Client: The target is a ParA family protein: MRIAIVNTKGGVGKTTSSIYLATAAAREGIPATIFDADTQGSASEWAGTAKADGIDLPWRVTSVTQYHLATMVGDSSEGEIQIIDCPPKDPQIVNEAIRAADFVIVPTQPTGIDMSRVWKTLEHLGDTPAAVLLTAVRLNTNLLRDAQAALDDQNVPYFDTVIAQREAIRAAMSTVPSKLFGYDDVLHEIQEEMK

The starting minibinder is: QLDFLDLEKYKPNDTALYDPFEEVTLDFLEEKGLDPDSKEVFAYVMEASFAIVGFNKALKKGDKELAQKHLDKLKEIIEKFFDKNSN

Here is the predicted structure of the unmutated complex.
Amino acid sequence: MRIAIVNTKGGVGKTTSSIYLATAAAREGIPATIFDADTQGSASEWAGTAKADGIDLPWRVTSVTQYHLATMVGDSSEGEIQIIDCPPKDPQIVNEAIRAADFVIVPTQPTGIDMSRVWKTLEHLGDTPAAVLLTAVRLNTNLLRDAQAALDDQNVPYFDTVIAQREAIRAAMSTVPSKLFGYDDVLHEIQEEMK
Amino acid sequence: QLDFLDLEKYKPNDTALYDPFEEVTLDFLEEKGLDPDSKEVFAYVMEASFAIVGFNKALKKGDKELAQKHLDKLKEIIEKFFDKNSN
């Protein structure tokens, strides 16, 4: 199964979601590969730093170009999870990633500006199955409920799982995450939807 | 200031208005020291973004009258929010 992680802004949990989803898959014994399509190379940097520190990663990262994405047409590997980590502001790469994907995750924070960027991203999705992942959520805020209500009003699918704002998520940078903070539930929601 | 609210600047199937709307909004919030995470800003941005969705859908259909209606609505929303928060 091939999953694209698409956002319109850096820092909304794109690379974090890639790493945590790959780790969740690996914990279930599912081979996982991250295709790093971001010119900043944040997922590749994460992996490189971890390897330099002697940390064995349970998943693979490889850098990909627009031409590599174009050749992914039609075939997702059975029994593997492939994750395309997209750049925030390259429409050509984003469109190729969406075309190549079986499912699209749109990570966003539940703020008005971040939510308006989701609408722009949705214009590019076409018929590809997709859902919004609400990330960096402060629990007990009306913004979360208002964000979910806005998604409901526009008939935009979103994950039941919410990724709370946690220092431990940031602290796991360049390591293998020890806790998944709901990303295992995110993976299960995708697997259920794709049945 | 609101020069981007011009129907003639946009073609069908464009993701029109999102970027200039965001730019104008963020500049105003910074100038006035408003919290972008506040409930008031959330409501304003959601109402405006729904007008942008409606505008882009109308452009795709070639319905210029409906597109202009959504554009006028967006202008009203922005001006109301800016006026309310200028005192």

Consultant: All structures and binding outcomes here are predictions from modelled complexes, not measurements.

Client: What do the binder edits S49->V and A51->S do in the first trial?

Consultant: The modelled interaction gets stronger. Both sit in the binder's helix 2. S49 only grazes target S116 and W119, whereas valine packs against both, although binder V45 loses contact with target I113. Position 51 has no lasting target contact either way. A small nonpolar side chain plausibly suits the tryptophan ring better than a hydroxyl does, but the edits are not separated. Both enter the baseline, the best design so far.

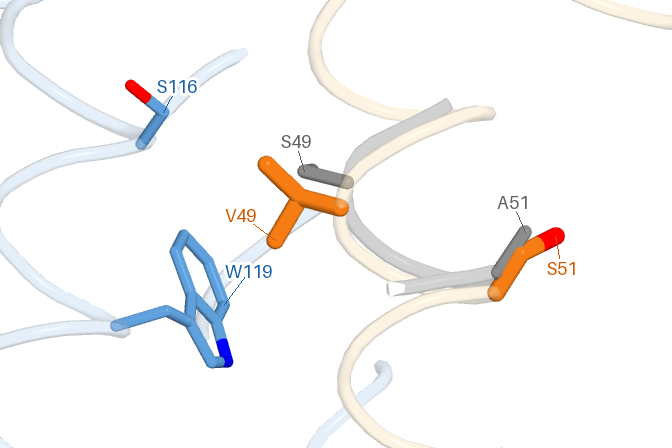
S49->V and A51->S are shown with target S116 and W119, with old side chains gray, new ones orange and target residues blue. Dashes in these pictures mark polar contacts in a single prediction; some don't hold up in repeat predictions, and the text doesn't count them.

Client: What about A16->G and L34->I?

Consultant: This design ranks higher and becomes the baseline. Both are binder loop positions, and neither holds a target contact before or after. Glycine allows more backbone freedom and isoleucine branches closer to the backbone, but the contacts do not explain the gain.

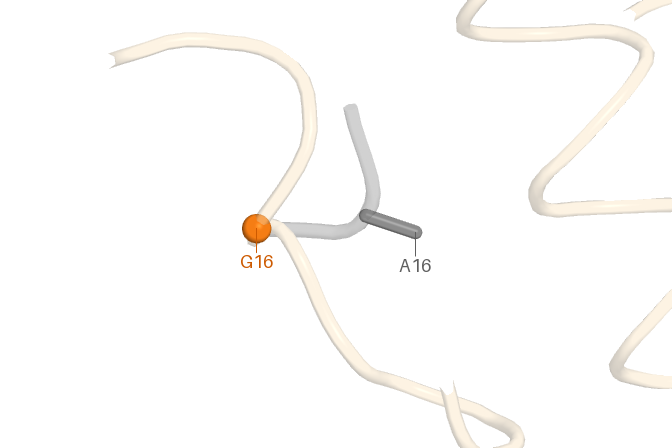
A16->G is shown, with no target residue near enough to draw.

Client: How do D19->E and F42->W fare?

Consultant: They rank far lower, so the baseline stays. In helix 1, D19 forms a salt bridge with target K120, which the longer glutamate only brushes despite having the same charge. In helix 2, F42 lies against target T111, G112, M115, L143, D146 and A147. Tryptophan keeps those partners, but binder M46 loses target W119. Either the lost bridge or the bulkier ring could be responsible.

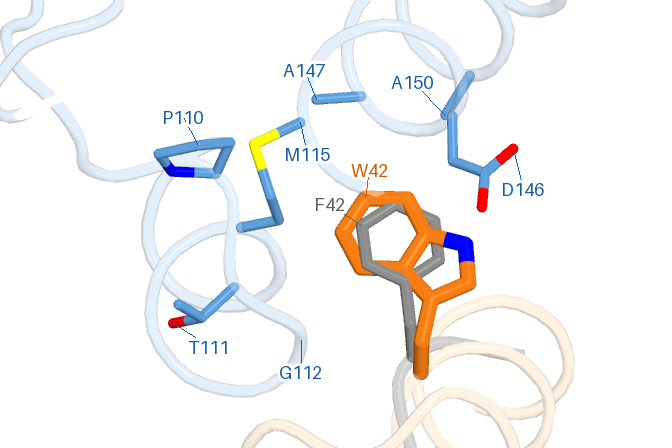
F42->W is shown with target residues including T111, G112, M115, D146 and A147.

Client: And T15->L with N56->R?

Consultant: The modelled interaction gets much weaker, and neither edit is kept. Loop residue T15 lightly contacts target K120, E123 and H124, while leucine instead skims target P91. In helix 2, arginine replaces N56's hydrogen bond to target E123 with a salt bridge, but binder Y18 loses its own hydrogen bond to E123. The new charge pair may come at the expense of the surrounding arrangement.

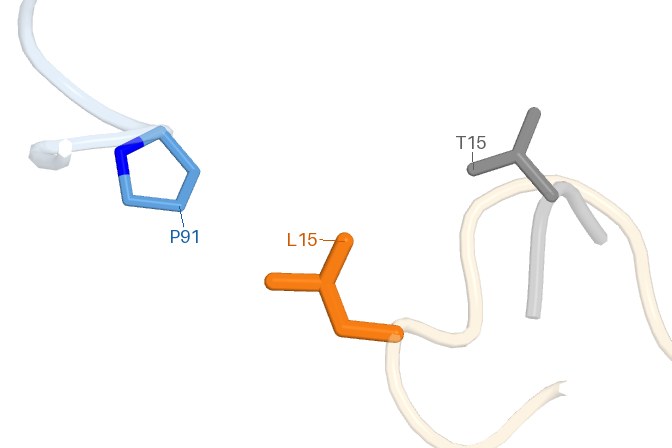
T15->L is shown near target P91, with the old binder laid onto the new pose.

Client: What happens with E22->R and V49->W?

Consultant: They are predicted to destabilize the complex greatly and are dropped. In the baseline, E22 in helix 1 rests on target I113 and pairs with target R117, while V49 meets target S116 and W119. The variant cannot be placed reliably, so its contacts are unknown. Arginine would face a like charge, and tryptophan may be too large for the space valine fills.

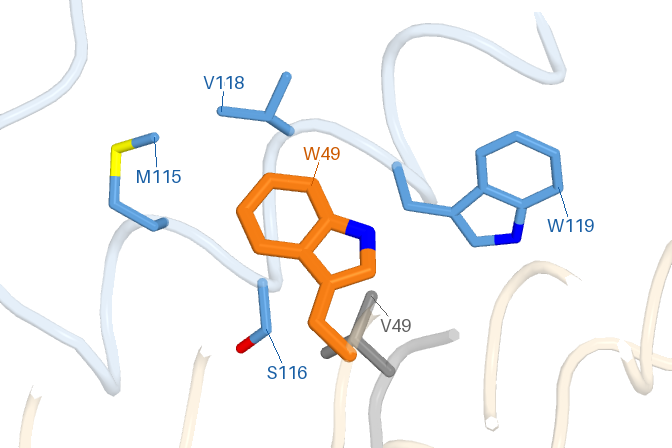
V49->W is shown with target M115, S116, V118 and W119.

Client: Where do L26->E and V53->R rank?

Consultant: Far lower than the baseline, which stands. L26 in helix 1 contacts target I113, and V53 in helix 2 contacts target W119. No dependable binding arrangement emerges for the variant. Both edits put a charge where a nonpolar side chain meets a nonpolar partner, which probably sacrifices hydrophobic packing.

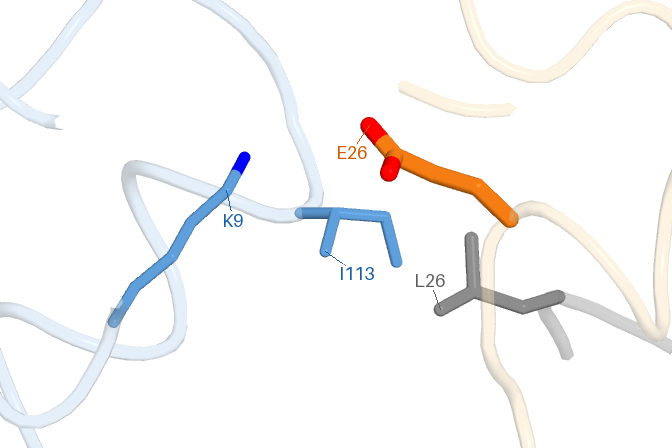
L26->E is shown with target K9 and I113, with the variant laid onto the earlier design's pose.

Client: What comes of Q1->M with T15->L?

Consultant: The modelled interaction gets weaker, so neither is carried forward. Position 1, at the binder's tip, has no persistent target contact in either form. Leucine this time settles against target E123 and H124, which threonine only grazes. The contacts do not account for the drop, and closer packing alone evidently does not guarantee a higher rank.

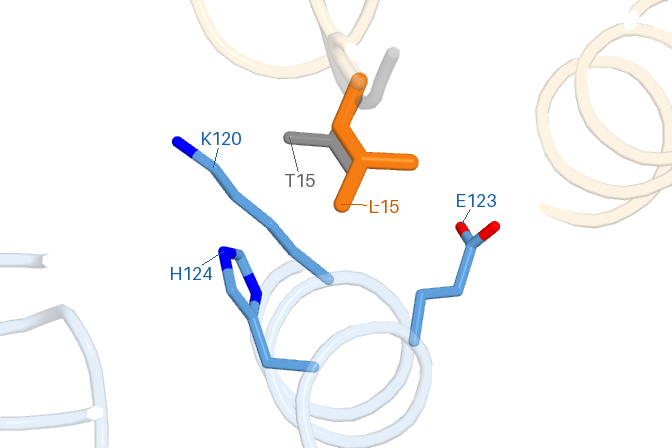
T15->L is shown with target K120, E123 and H124.

Client: How about L26->Y and N56->R?

Consultant: This pair ranks much lower and is set aside. The baseline has L26 against target I113 and N56 hydrogen bonded to target E123, but the variant's placement is too uncertain to compare. Tyrosine may be too bulky beside I113, or arginine may disturb the area around E123, as its earlier trial suggests.

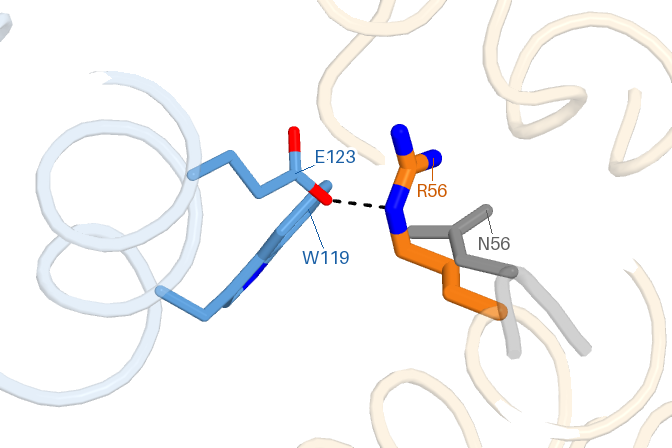
N56->R is shown with target W119 and E123.

Client: What is the prediction for V45->R and V53->R?

Consultant: A strongly destabilized complex, leaving the baseline unchanged. These helix 2 valines lie against target G112 and W119, respectively, and the variant has no trustworthy pose. Glycine lacks a side chain, so V45 sits close to the target's backbone, probably with little room for arginine. V53->R also appears in an earlier large loss, though never alone.

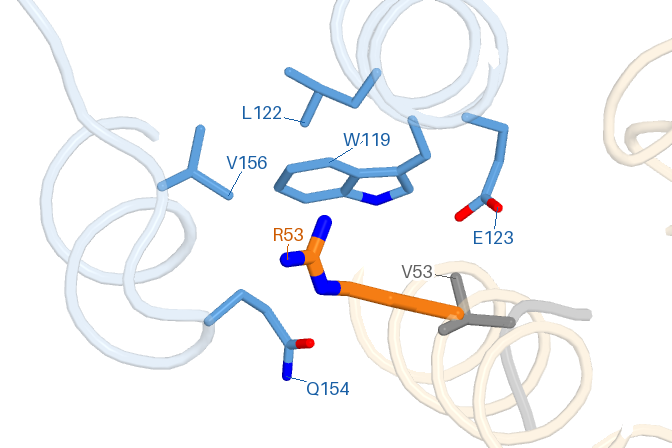
V53->R is shown with target W119, L122, E123, Q154 and V156.

Client: And D19->M together with F42->S?

Consultant: The design ranks far lower and is not kept. Its position on the target is unresolved. Methionine cannot reproduce D19's salt bridge with target K120, and serine is presumably too small to cover F42's patch, which spans target T111 and M115 across to L143 and A147.

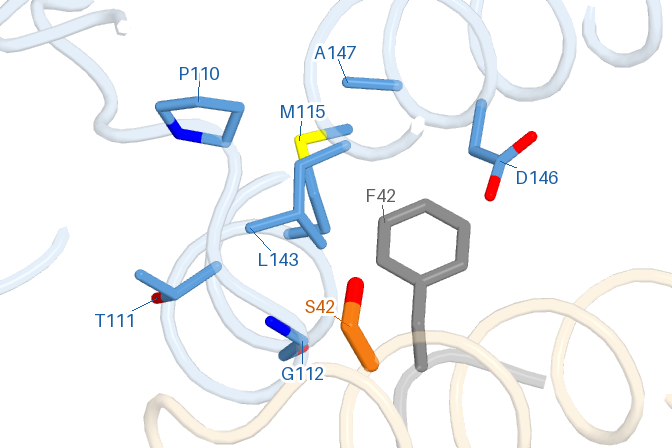
F42->S is shown with target residues including T111, G112, M115, L143, D146 and A147.

Client: What do T15->Y and V45->K give?

Consultant: A much weaker modelled interaction, so both are discarded. No reliable new contacts can be read. Tyrosine adds a large ring where T15 skims target K120, E123 and H124. Lysine, like arginine before it, brings length and charge to V45's spot against target G112. That fits a preference for something compact and nonpolar at 45, without isolating it.

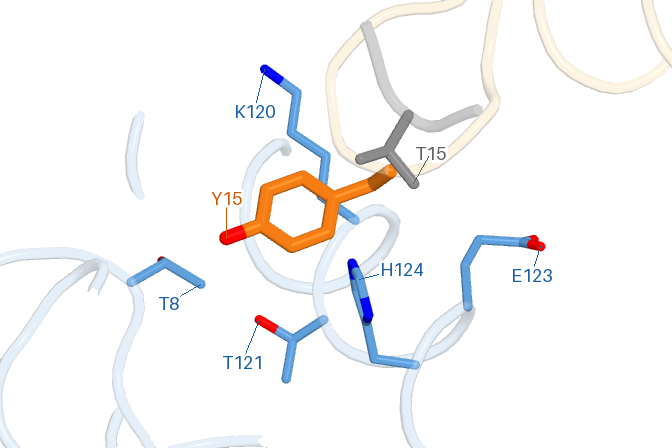
T15->Y is shown with target T8, K120, T121, E123 and H124.

Client: How does the trial of V49->S and F50->H turn out?

Consultant: It is predicted to destabilize the complex severely, and the baseline holds. V49 contacts target S116 and W119, while its helix neighbor F50 contacts target W119 and Q154. The variant finds no convincing placement. Both edits make the surface facing W119 more polar, which likely takes away hydrophobic cover from that ring.

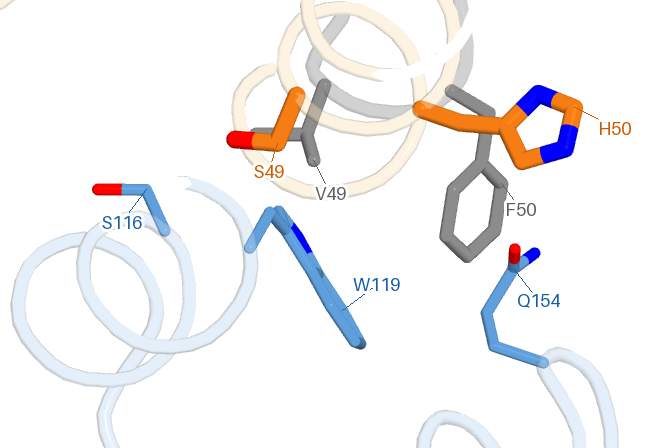
F50->H and V49->S are shown with target S116, W119 and Q154.

Client: What about E22->F and F42->Y?

Consultant: They rank far lower and are left out. Phenylalanine at 22 lies against target S116 and R117, giving up the salt bridge to R117 and the contact with I113. Tyrosine at 42 hydrogen bonds to the backbone of target D146 and A147 but loses M115 and L143. Binder M46 gains target S116. The new contacts apparently cannot make up for the lost charge pair and nonpolar packing.

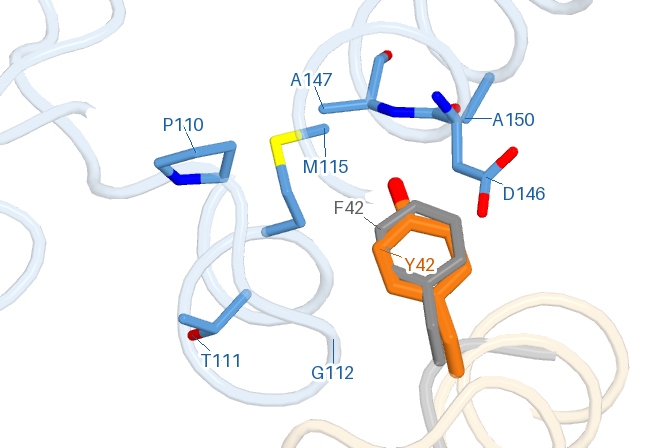
F42->Y is shown with target residues including T111, G112, M115, D146 and A147.

Client: What follows from Y18->E and E22->D?

Consultant: The modelled interaction weakens sharply, so the baseline remains. Y18 in helix 1 rests against target W119, K120 and E123 and hydrogen bonds to E123. The variant's pose is uncertain, but glutamate removes the ring and would put a negative charge near E123. Aspartate at 22 keeps its charge yet may be too short to reach target R117 well.

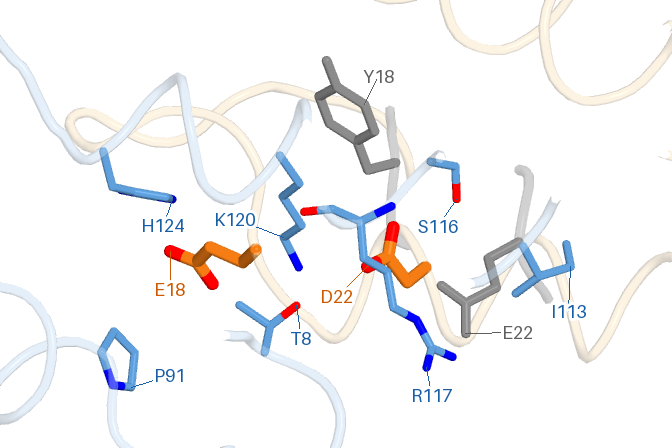
Y18->E and E22->D are shown with target residues including I113, S116, R117 and K120, with the variant laid onto the earlier design's pose.

Client: How do K39->R and V49->M compare with the baseline?

Consultant: They rank lower and are not adopted. In helix 2, arginine keeps K39's salt bridge with target D146 and adds contacts with target N142 and L143. Binder M46 also gains target G112. Methionine at 49 still touches target S116 but loses W119. That loss is a plausible cause, consistent with the first trial, though arginine may contribute.

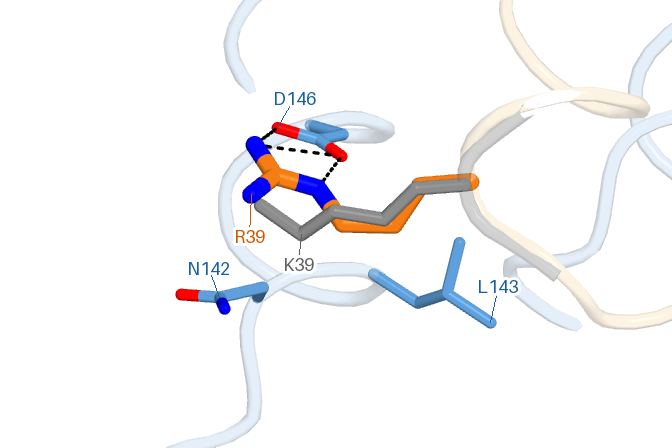
K39->R is shown with target N142, L143 and D146.

Client: And I77->V with N85->H?

Consultant: These are predicted to stabilize the complex, and both join the baseline. They sit in the binder's helix 3, with no sustained target contact before or after. Valine trims a carbon and histidine replaces an amide with a ring. Any effect may be indirect, since the contacts offer no explanation.

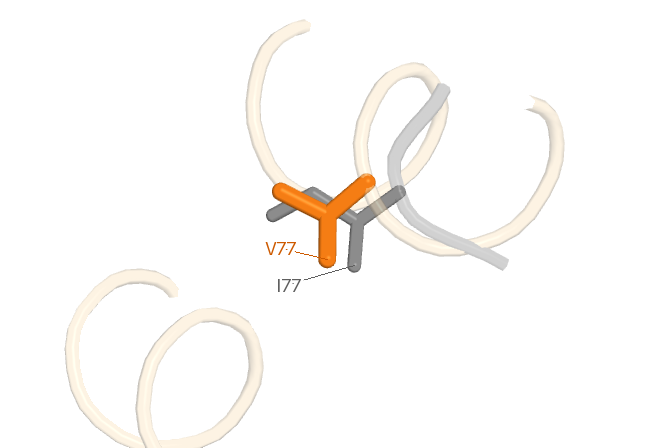
I77->V is shown, with no target residue within drawing range.

Client: What happens with D37->V and N56->R?

Consultant: The design ranks much lower, and neither edit is retained. In the baseline, loop residue D37 touches target T111 and N56 hydrogen bonds to target E123. The variant cannot be positioned with confidence. Valine might reshape the loop, while N56->R accompanies a large loss with each of its partner edits, which casts suspicion on it without proving it the cause.

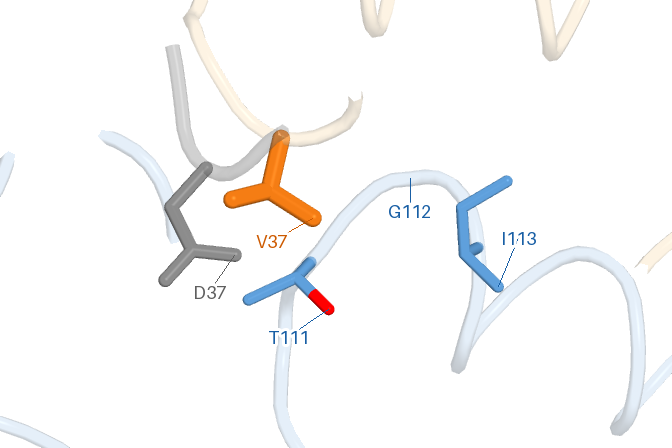
D37->V is shown with target T111, G112 and I113, with the variant laid onto the earlier design's pose.

Client: Which design is best overall?

Consultant: The one carrying A16->G, L34->I, S49->V, A51->S, I77->V and N85->H. It ranks far higher than the start, and its interface is predicted with confidence. Its sequence is: QLDFLDLEKYKPNDTGLYDPFEEVTLDFLEEKGIDPDSKEVFAYVMEAVFSIVGFNKALKKGDKELAQKHLDKLKEVIEKFFDKHSN

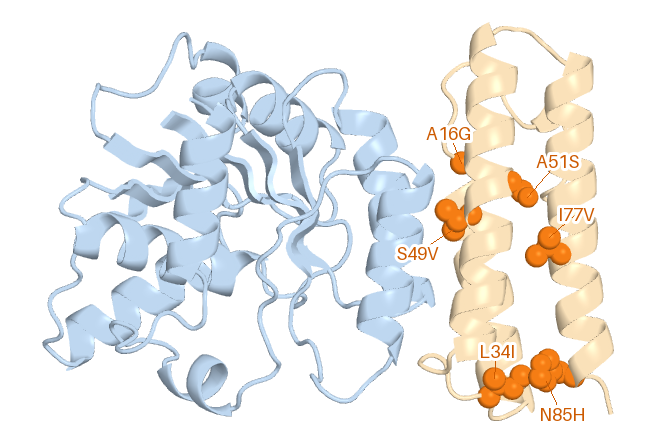
The final complex is shown with the target pale blue, the binder pale orange and side chains that differ from the start as orange spheres.

Client: So what does this target want from a binder?

Consultant: The predictions favor a nonpolar face on helix 2. Binder M46, V49, F50 and V53 gather around target W119, compact V45 meets target G112, and F42 covers the patch that includes target M115 and L143. From helix 1, L26 adds an aliphatic contact with target I113, and Y18 brings an aromatic ring to W119.

Around that core, they favor polar partners of matching charge and reach: binder D19 with target K120, binder E22 with target R117, binder K39 with target D146, and hydrogen bonds from binder Y18 and N56 to target E123.

Because the edits come in pairs, advice on any single position is an inference. Still, the predictions disfavor charges at binder positions 18, 26, 45 and 53, polar replacements at 49 and 50, larger side chains at 15 and 49, and arginine at 56. Even conservative swaps at D19, E22 and F42 appear only in designs that rank far lower, so the predictions favor keeping both the shape and the chemistry of those residues.